Side-chain edits to a minibinder against a winged helix-turn-helix regulator

The target is a winged helix-turn-helix transcriptional regulator from Alphaproteobacteria, possibly a single domain of the full protein. The site is mostly helical, a nonpolar surface mixed with charged side chains, formed by the N-terminal region and a helical stretch toward the C terminus. All structures here are computed, and every binding outcome is a prediction rather than a measurement.

Target sequence: MLDPTLAALSDPNRRAILARLAEGEATVAEIAAPLPISQPAVSHHLKVLEEAGLILRRVDGQRRPCRIAPDALAPLEAWITRLRSAMEHNYQHLDAILAEAPEGD

Starting minibinder, 79 residues: SDYEEEFKEKAKEILLEGGASEERAEEIGEKAVEIAKLGEEFLAKALFLVIIRVPGLDYESIKKALETLFEIAMKMYNQ

Modelled complex:
């Protein structure tokens, strides 16, 4: 199943953008400077990342710096929780089967 | 523990296969396991740091990498 967070992470340019933002906020120009893609392409990737909840933009005078969103990890945390619950469900199913052999009768 | 080393080495392997340098793969693998060792609530951060530093993975490879590291981490937390 396609997870919007994993889909957003699937592009190497978007991962490079996030790696830069992990070190601090940056404008489109600052992000684009070390990358082999144009500023309009960076802006498009930033929109995808913003729609996925991974970054936020703000206005600071004429600047529009981006940063990693405070809740950027929430979808990944939810995915981990789902995997953990699936493991526990399988384990609980086995426990339920074993508990059907009565001991206290 | 043995599972901490397994986590670090797998993270390094993922980074190397994705095209990171040996030095960068080692550095990121060490940071990832240090974060994961802090507890289960930090696993997402450790996984995120690895994934955003892998140069050349597609969607299915990222998903596989996350699942593999998750499985090792569960062994680490459940010992």
């Amino acid at each position: 199943m396609l997870d919007p967070t994993l889909a957003a992470l699937s592009d190497p340019n978007r991962r490079a953008i996030l790696a830069r933002l992990a070190e601090g906020e940056a404008t489109v120009a600052e992000i684009a400077a070390p990358l082999p893609i144009s500023q309009p392409a960076v802006s498009h990737h930033l929109k995808v990342l913003e729609e996925a909840g991974l970054i936020l933009r703000r206005v600071d005078g004429q600047r529009r710096p981006c940063r990693i969103a405070p809740d950027a990890l929430a979808p990944l945390e939810a995915w981990i929780t789902r995997l953990r619950s699936a493991m526990e469900h399988n384990y609980q199913h086995l426990d339920a089967i074993l508990a059907e052999a009565p001991e206290g009768d | 523990s043995d599972y901490e080393e397994e986590f670090k080495e797998k993270a390094k392997e993922i980074l190397l296969e994705g095209g990171a340098s040996e030095e960068r793969a080692e550095e990121i693998g060490e940071k990832a396991v240090e974060i994961a060792k802090l507890g289960e609530e930090f696993l997402a951060k450790a996984l995120f740091l690895v994934i955003i530093r892998v140069p050349g993975l597609d969607y299915e490879s990222i998903k596989k990498a996350l699942e593999t590291l998750f499985e090792i981490a569960m062994k680490m937390y459940n010992q």

The binder lays helices 3 and 4 against the site, and the backbone of the loop between them hydrogen-bonds to target R15. Each variant is made from the current lead, the best design so far.

1. Variant R53Y has higher predicted affinity than the starting design. The arginine, on binder helix 3, rests against target A19. Tyrosine keeps that contact and adds a hydrogen bond to the A19 backbone. That bond is the visible change, though the gain may come instead from removing a long, positively charged side chain. R53Y is carried forward.

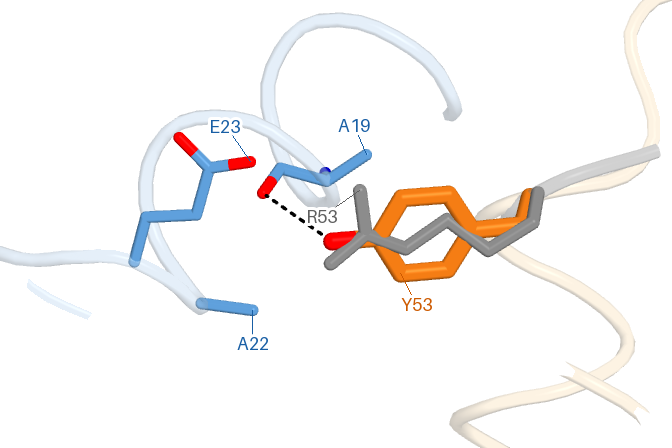
R53Y beside target A19, A22 and E23, with the old side chain in gray, the new one in orange and target residues in blue. Dashes in these pictures mark polar contacts in a single prediction; only those that persist from model to model count as bonds in the text.

2. With A44M and Y53M, predicted binding goes down sharply. In the current lead, binder A44 sits against target L76 and E77, while binder Y53 engages target A19. The variant cannot be placed reliably, so its contacts are unknown. Methionine may be too long for the space alanine occupies, but the two edits cannot be separated. Neither is kept.

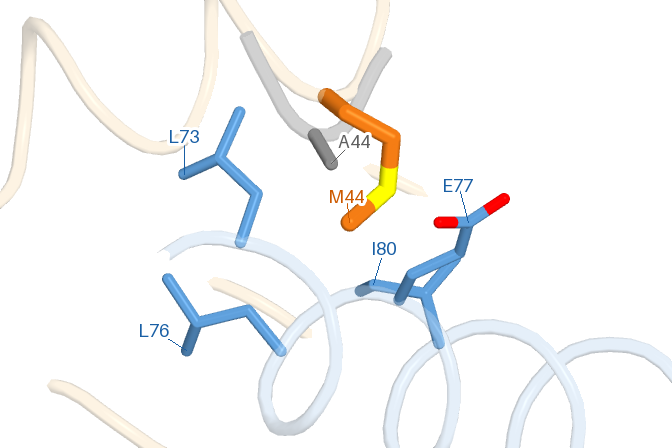
A44M with target L73, L76, E77 and I80.

3. Together, L47M and G56N improve predicted binding. Leucine at binder position 47 touches target I80, whereas methionine also reaches L76, plausibly because an unbranched, flexible chain follows this nonpolar surface better. Binder loop position 56 only grazes target R15 before and after, and binder I62 loses its contact with that arginine. The gain belongs to the pair, and both edits are carried forward.

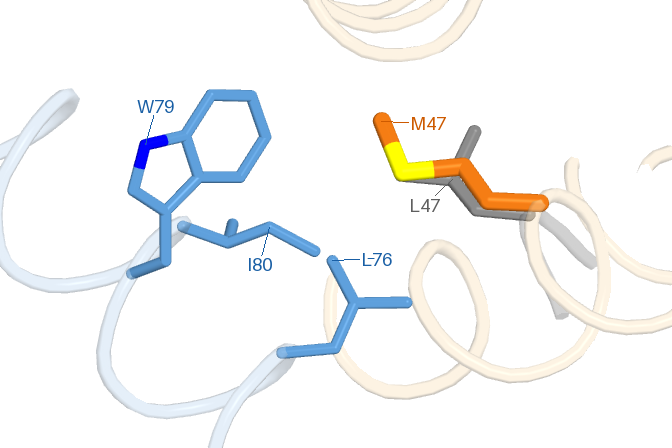
L47M with target L76, W79 and I80.

4. Relative to the current lead, F48N makes the modelled interaction far weaker. Binder F48 lies against target L18 and L73, bridging two segments distant in sequence. With asparagine, no dependable binding pose emerges. A small polar amide presumably cannot replace a broad ring against two leucines, and F48 stays.

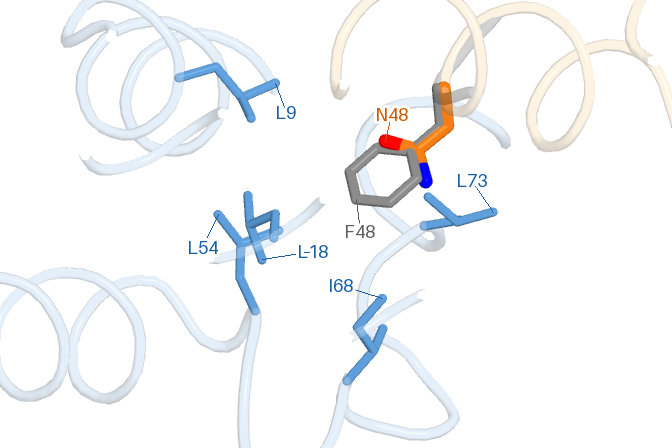
F48N, overlaid on the earlier design's pose, with target L9, L18, L54, I68 and L73.

5. The variant with I35E and V54T has higher predicted affinity than the current lead. Binder position 35, on helix 2, has no lasting target contact as either residue, and position 54 keeps its backbone hydrogen bond to target R15. The changes appear elsewhere: binder E40 now touches target I80, binder Y53 hydrogen-bonds to target E23, and binder L66 reaches target L76. This suggests an indirect adjustment of the fit, which cannot be assigned to either edit alone. Both are carried forward.

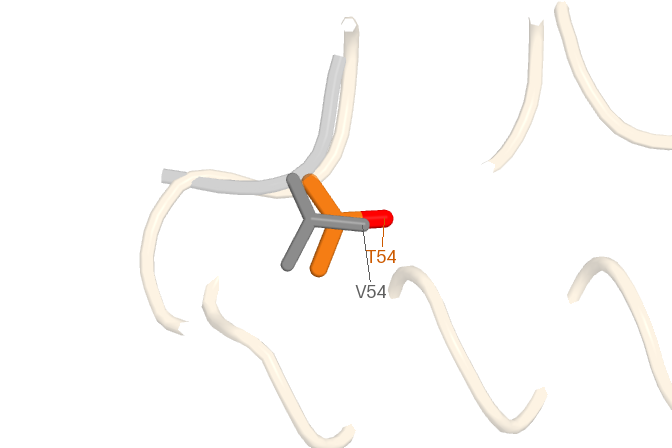
V54T, with no target residue near enough to be drawn.

6. With F48G, computed binding drops steeply. The ring that meets target L18 and L73 is gone, and again the binder has no reliable pose. Glycine adds no polar side chain, so the likely problem it shares with asparagine is lost hydrophobic bulk. It may also loosen binder helix 3. The edit is dropped.

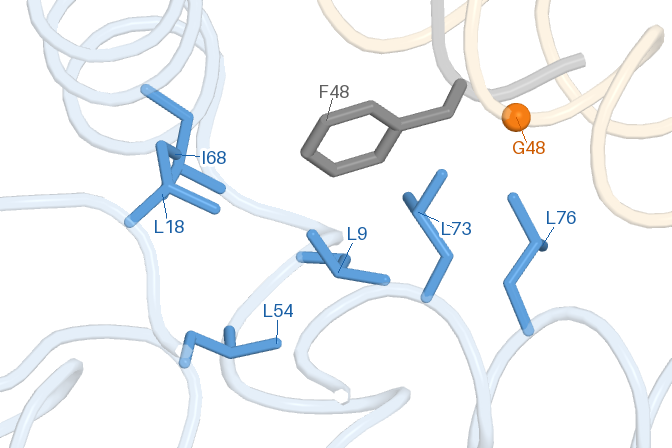
F48G with target L9, L18, L54, I68, L73 and L76.

7. M47Y greatly weakens predicted binding. In the current lead, binder M47 touches target L76, W79 and I80. Tyrosine keeps the latter two but loses L76, as does binder L66, and target L73 trades binder A44 for K45. A rigid ring with a polar tip probably fits this patch poorly and disturbs its neighbours. M47 stays.

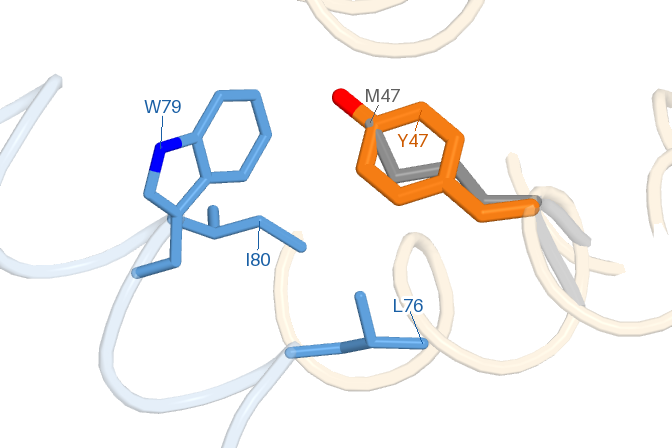
M47Y with target L76, W79 and I80.

8. Compared with the current lead, A44V and M47S make the predicted interaction weaker. Valine at binder position 44 keeps target L73, L76 and E77 and adds I80, but serine at 47 makes no persistent contact. Binder E40 also loses its packing against target I80 and R84, and binder F48 shifts from target L18 to L9. The extra bulk of valine may not make up for the missing methionine, although neither edit is tested alone. Both are dropped.

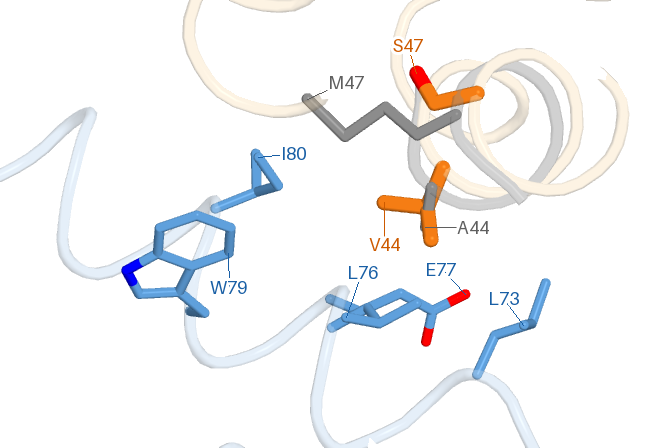
A44V and M47S with target L73, L76, E77, W79 and I80.

9. Variant L66N has lower computed affinity than the current lead. The leucine, on binder helix 4, contacts target L76 and W79. Asparagine retains only W79, and binder M47 loses L76 as well. The two side chains are similar in size, so the likely cost is placing an amide in nonpolar surroundings. L66 stays.

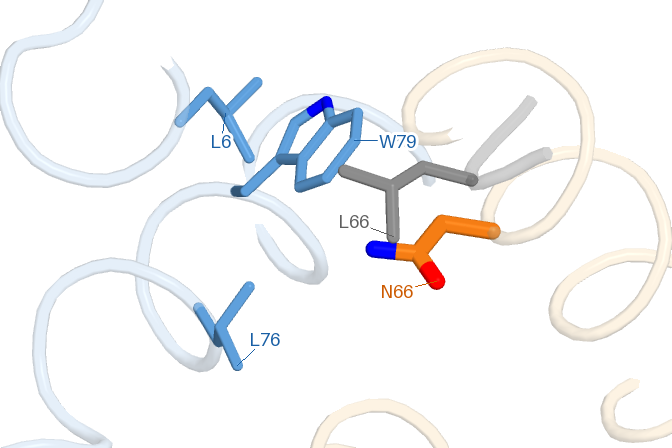
L66N with target L6, L76 and W79.

10. With M47F and I51Q, predicted binding falls a long way. Both binder positions keep their partners: target L76, W79 and I80 for 47, and target L9 for 51. Nearby, however, binder E40, A44 and F48 lose target I80, L73 and L18 respectively, while some new contacts form elsewhere. A stiff ring at 47, a polar group against a leucine, or both could be responsible. Neither edit is kept.

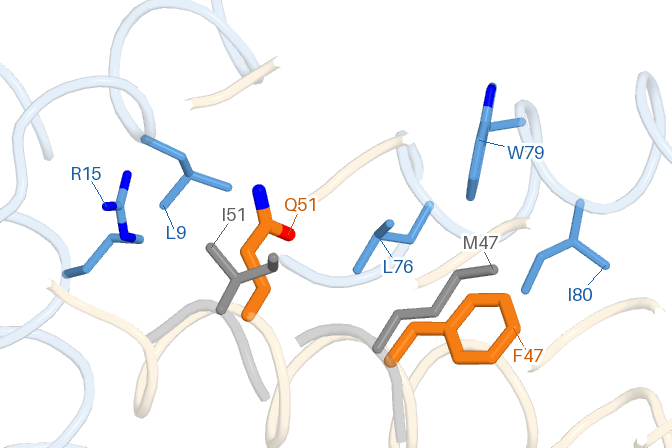
M47F and I51Q with target L9, R15, L76, W79 and I80.

11. E40R with M74F has essentially no effect on predicted binding. Binder E40 forms a salt bridge with target R84, and arginine puts a like charge there instead. At binder position 74, phenylalanine keeps target R84 and M87 and extends to E88 and Y91. A loss and a gain may cancel, or both may be small. The current lead is unchanged.

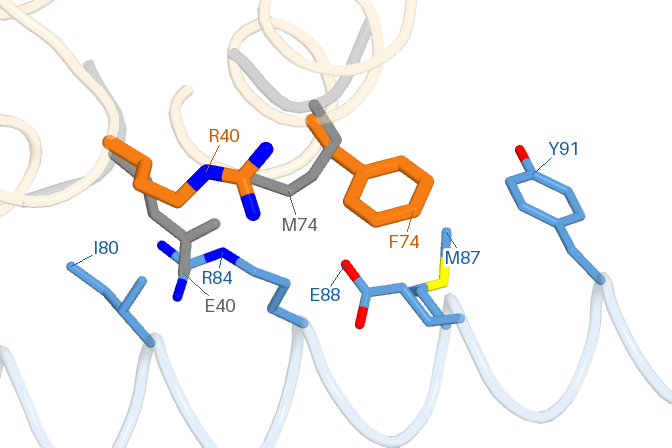
M74F and E40R with target I80, R84, M87, E88 and Y91.

12. Against the current lead, E40I and T68S make the modelled interaction much weaker. Isoleucine at binder position 40 still touches target I80 and R84 but cannot form the salt bridge, and binder position 68 has no regular target contact either way. Binder Y53 loses its hydrogen bond to target E23, and binder L66 loses target L76. These changes do not explain so large a drop, particularly as the previous variant also lacks the salt bridge. Both edits are dropped.

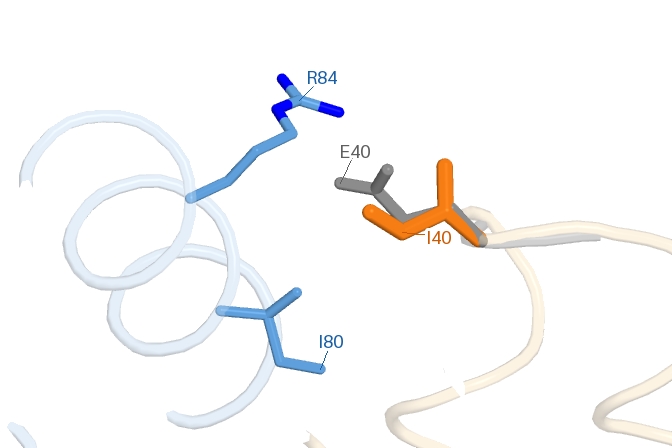
E40I with target I80 and R84.

13. The variant with I52M and F70E has far lower predicted affinity. In the current lead, binder I52 meets target L18 and A19, and binder F70 covers target I80, L83, R84 and M87. The variant gives no trustworthy pose. Putting a carboxylate on that largely hydrophobic patch is plausibly costly, even with R84 nearby, but I52M may contribute too. Neither is kept.

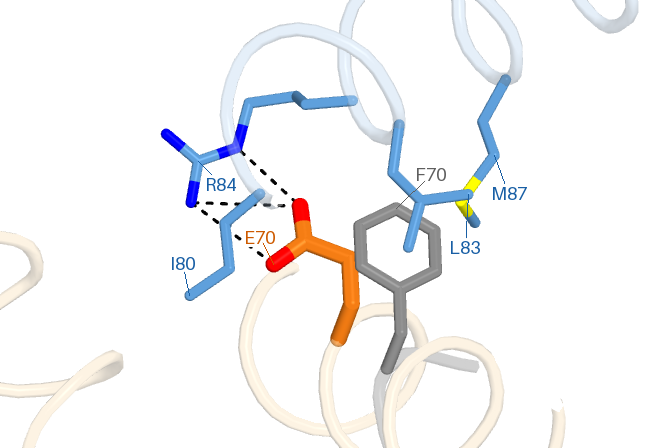
F70E with target I80, L83, R84 and M87.

14. With M47L and N56D, computed binding goes down heavily. Leucine at binder position 47 holds target L76 and I80 but loses W79, and aspartate at 56 gives up the faint contact with target R15. Binder E40, A44 and F48 each lose some packing, and new contacts, including a salt bridge from binder R24 to target E23, evidently do not compensate. This fits a preference for methionine at 47, though the new loop charge could also matter. The current lead stands.

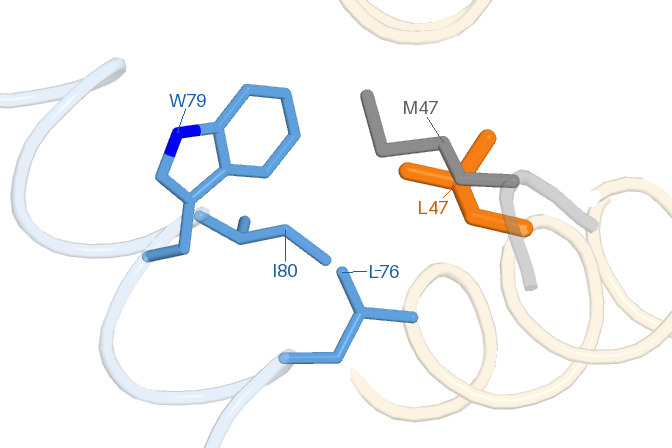
M47L with target L76, W79 and I80.

15. Y53E and L66M leave predicted binding about where it is. Glutamate at binder position 53 loses the hydrogen bonds to target A19 and E23 and only brushes A19. Methionine at binder position 66 keeps target W79 and exchanges L76 for L2 and L6. Position 66 thus seems to need nonpolar character more than one particular partner, although compensation between the edits is possible. Neither is adopted.

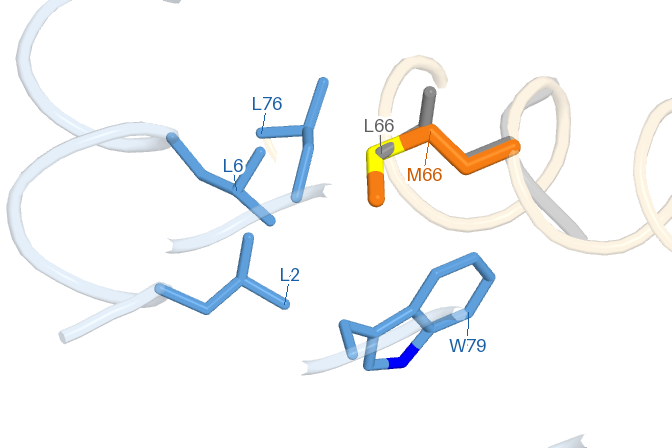
L66M with target L2, L6, L76 and W79.

16. Relative to the current lead, I52T makes the predicted interaction weaker. Binder I52 touches target L18 and A19, whereas threonine reaches only L18. Both side chains are beta-branched, so the loss probably reflects shorter reach and a hydroxyl against a nonpolar surface. I52 stays.

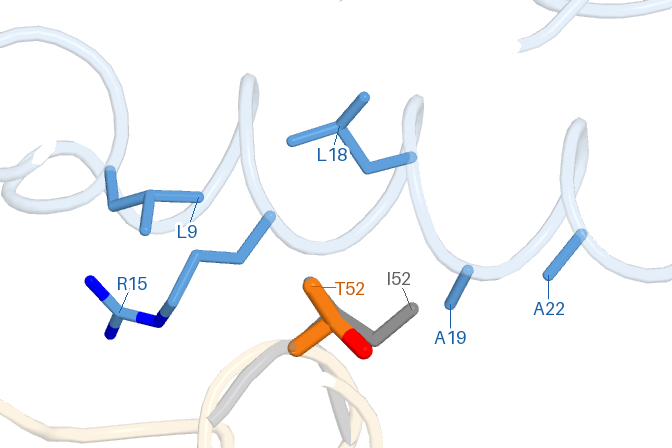
I52T with target L9, R15, L18, A19 and A22.

17. Variant E40T has a predicted affinity similar to that of the current lead. Threonine gives up target I80 but stays against target R84, replacing the salt bridge with a hydrogen bond. As a single edit, it is the clearest sign that binder position 40 does not need a negative charge. The current lead keeps E40.

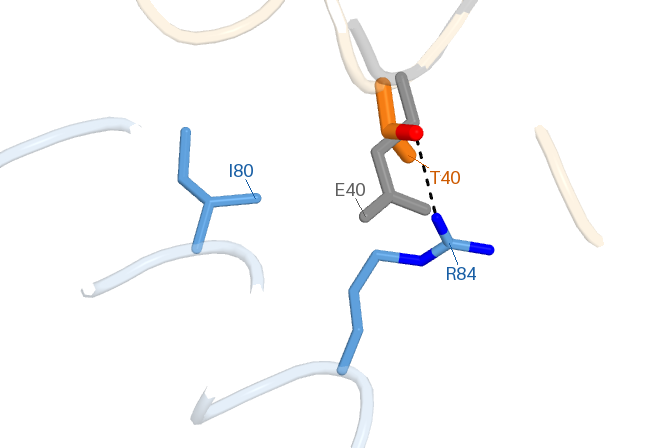
E40T with target I80 and R84.

18. With E40P and Y53A, predicted binding stays roughly level. Proline at binder position 40 touches target R84 without a salt bridge, and alanine at 53 loses the contacts with target A19 and E23. These polar interactions apparently add little, perhaps because water competes for them. It also suggests that the gain from R53Y may owe more to losing arginine than to gaining tyrosine. Neither edit is adopted.

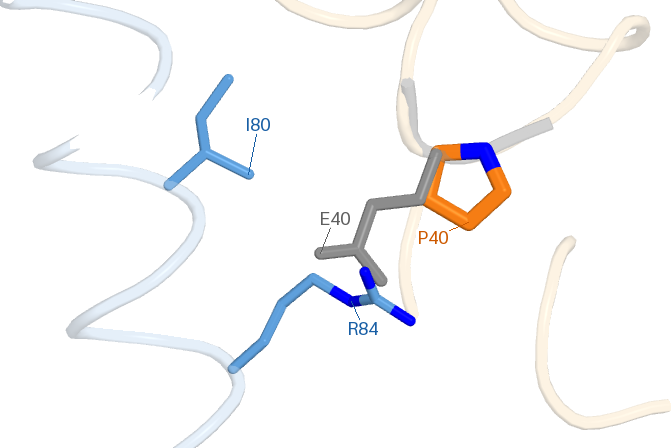
E40P with target I80 and R84.

The best design overall is variant 5, which carries I35E, L47M, R53Y, V54T and G56N. It is predicted to bind far better than the starting design, and its interface is modelled with confidence.

Final sequence: SDYEEEFKEKAKEILLEGGASEERAEEIGEKAVEEAKLGEEFLAKAMFLVIIYTPNLDYESIKKALETLFEIAMKMYNQ

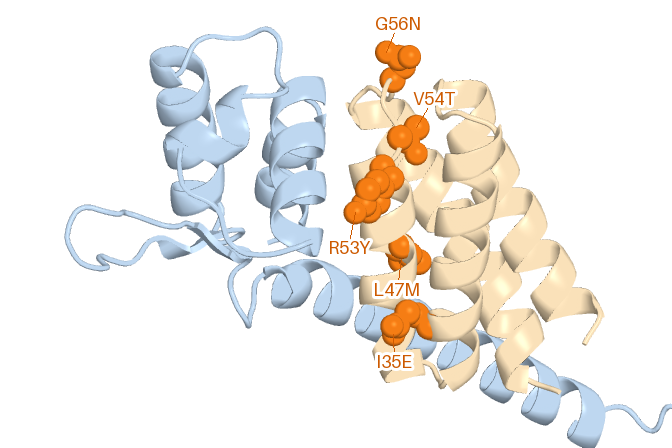
The whole final complex, with the target in pale blue, the binder in pale orange and side chains that differ from the start as orange spheres.

Against this target, the predictions favor a closely fitted hydrophobic face on binder helices 3 and 4. Single edits support phenylalanine at 48 against target L18 and L73, methionine at 47 against target L76, W79 and I80, isoleucine at 52 against target L18 and A19, and a nonpolar chain at 66 beside target W79. Paired edits suggest, less firmly, keeping binder position 44 small, 51 nonpolar and 70 large and hydrophobic. The binder loop holds target R15 through the backbone at 54, 55 and 57, so its shape is probably worth preserving.

Binder positions 40 and 53 accept several kinds of side chain, although tyrosine is favored over arginine at 53, and E40I paired with T68S is strongly disfavored. Above all, the predictions argue against small or polar replacements on the hydrophobic face, and against an aromatic ring at 47.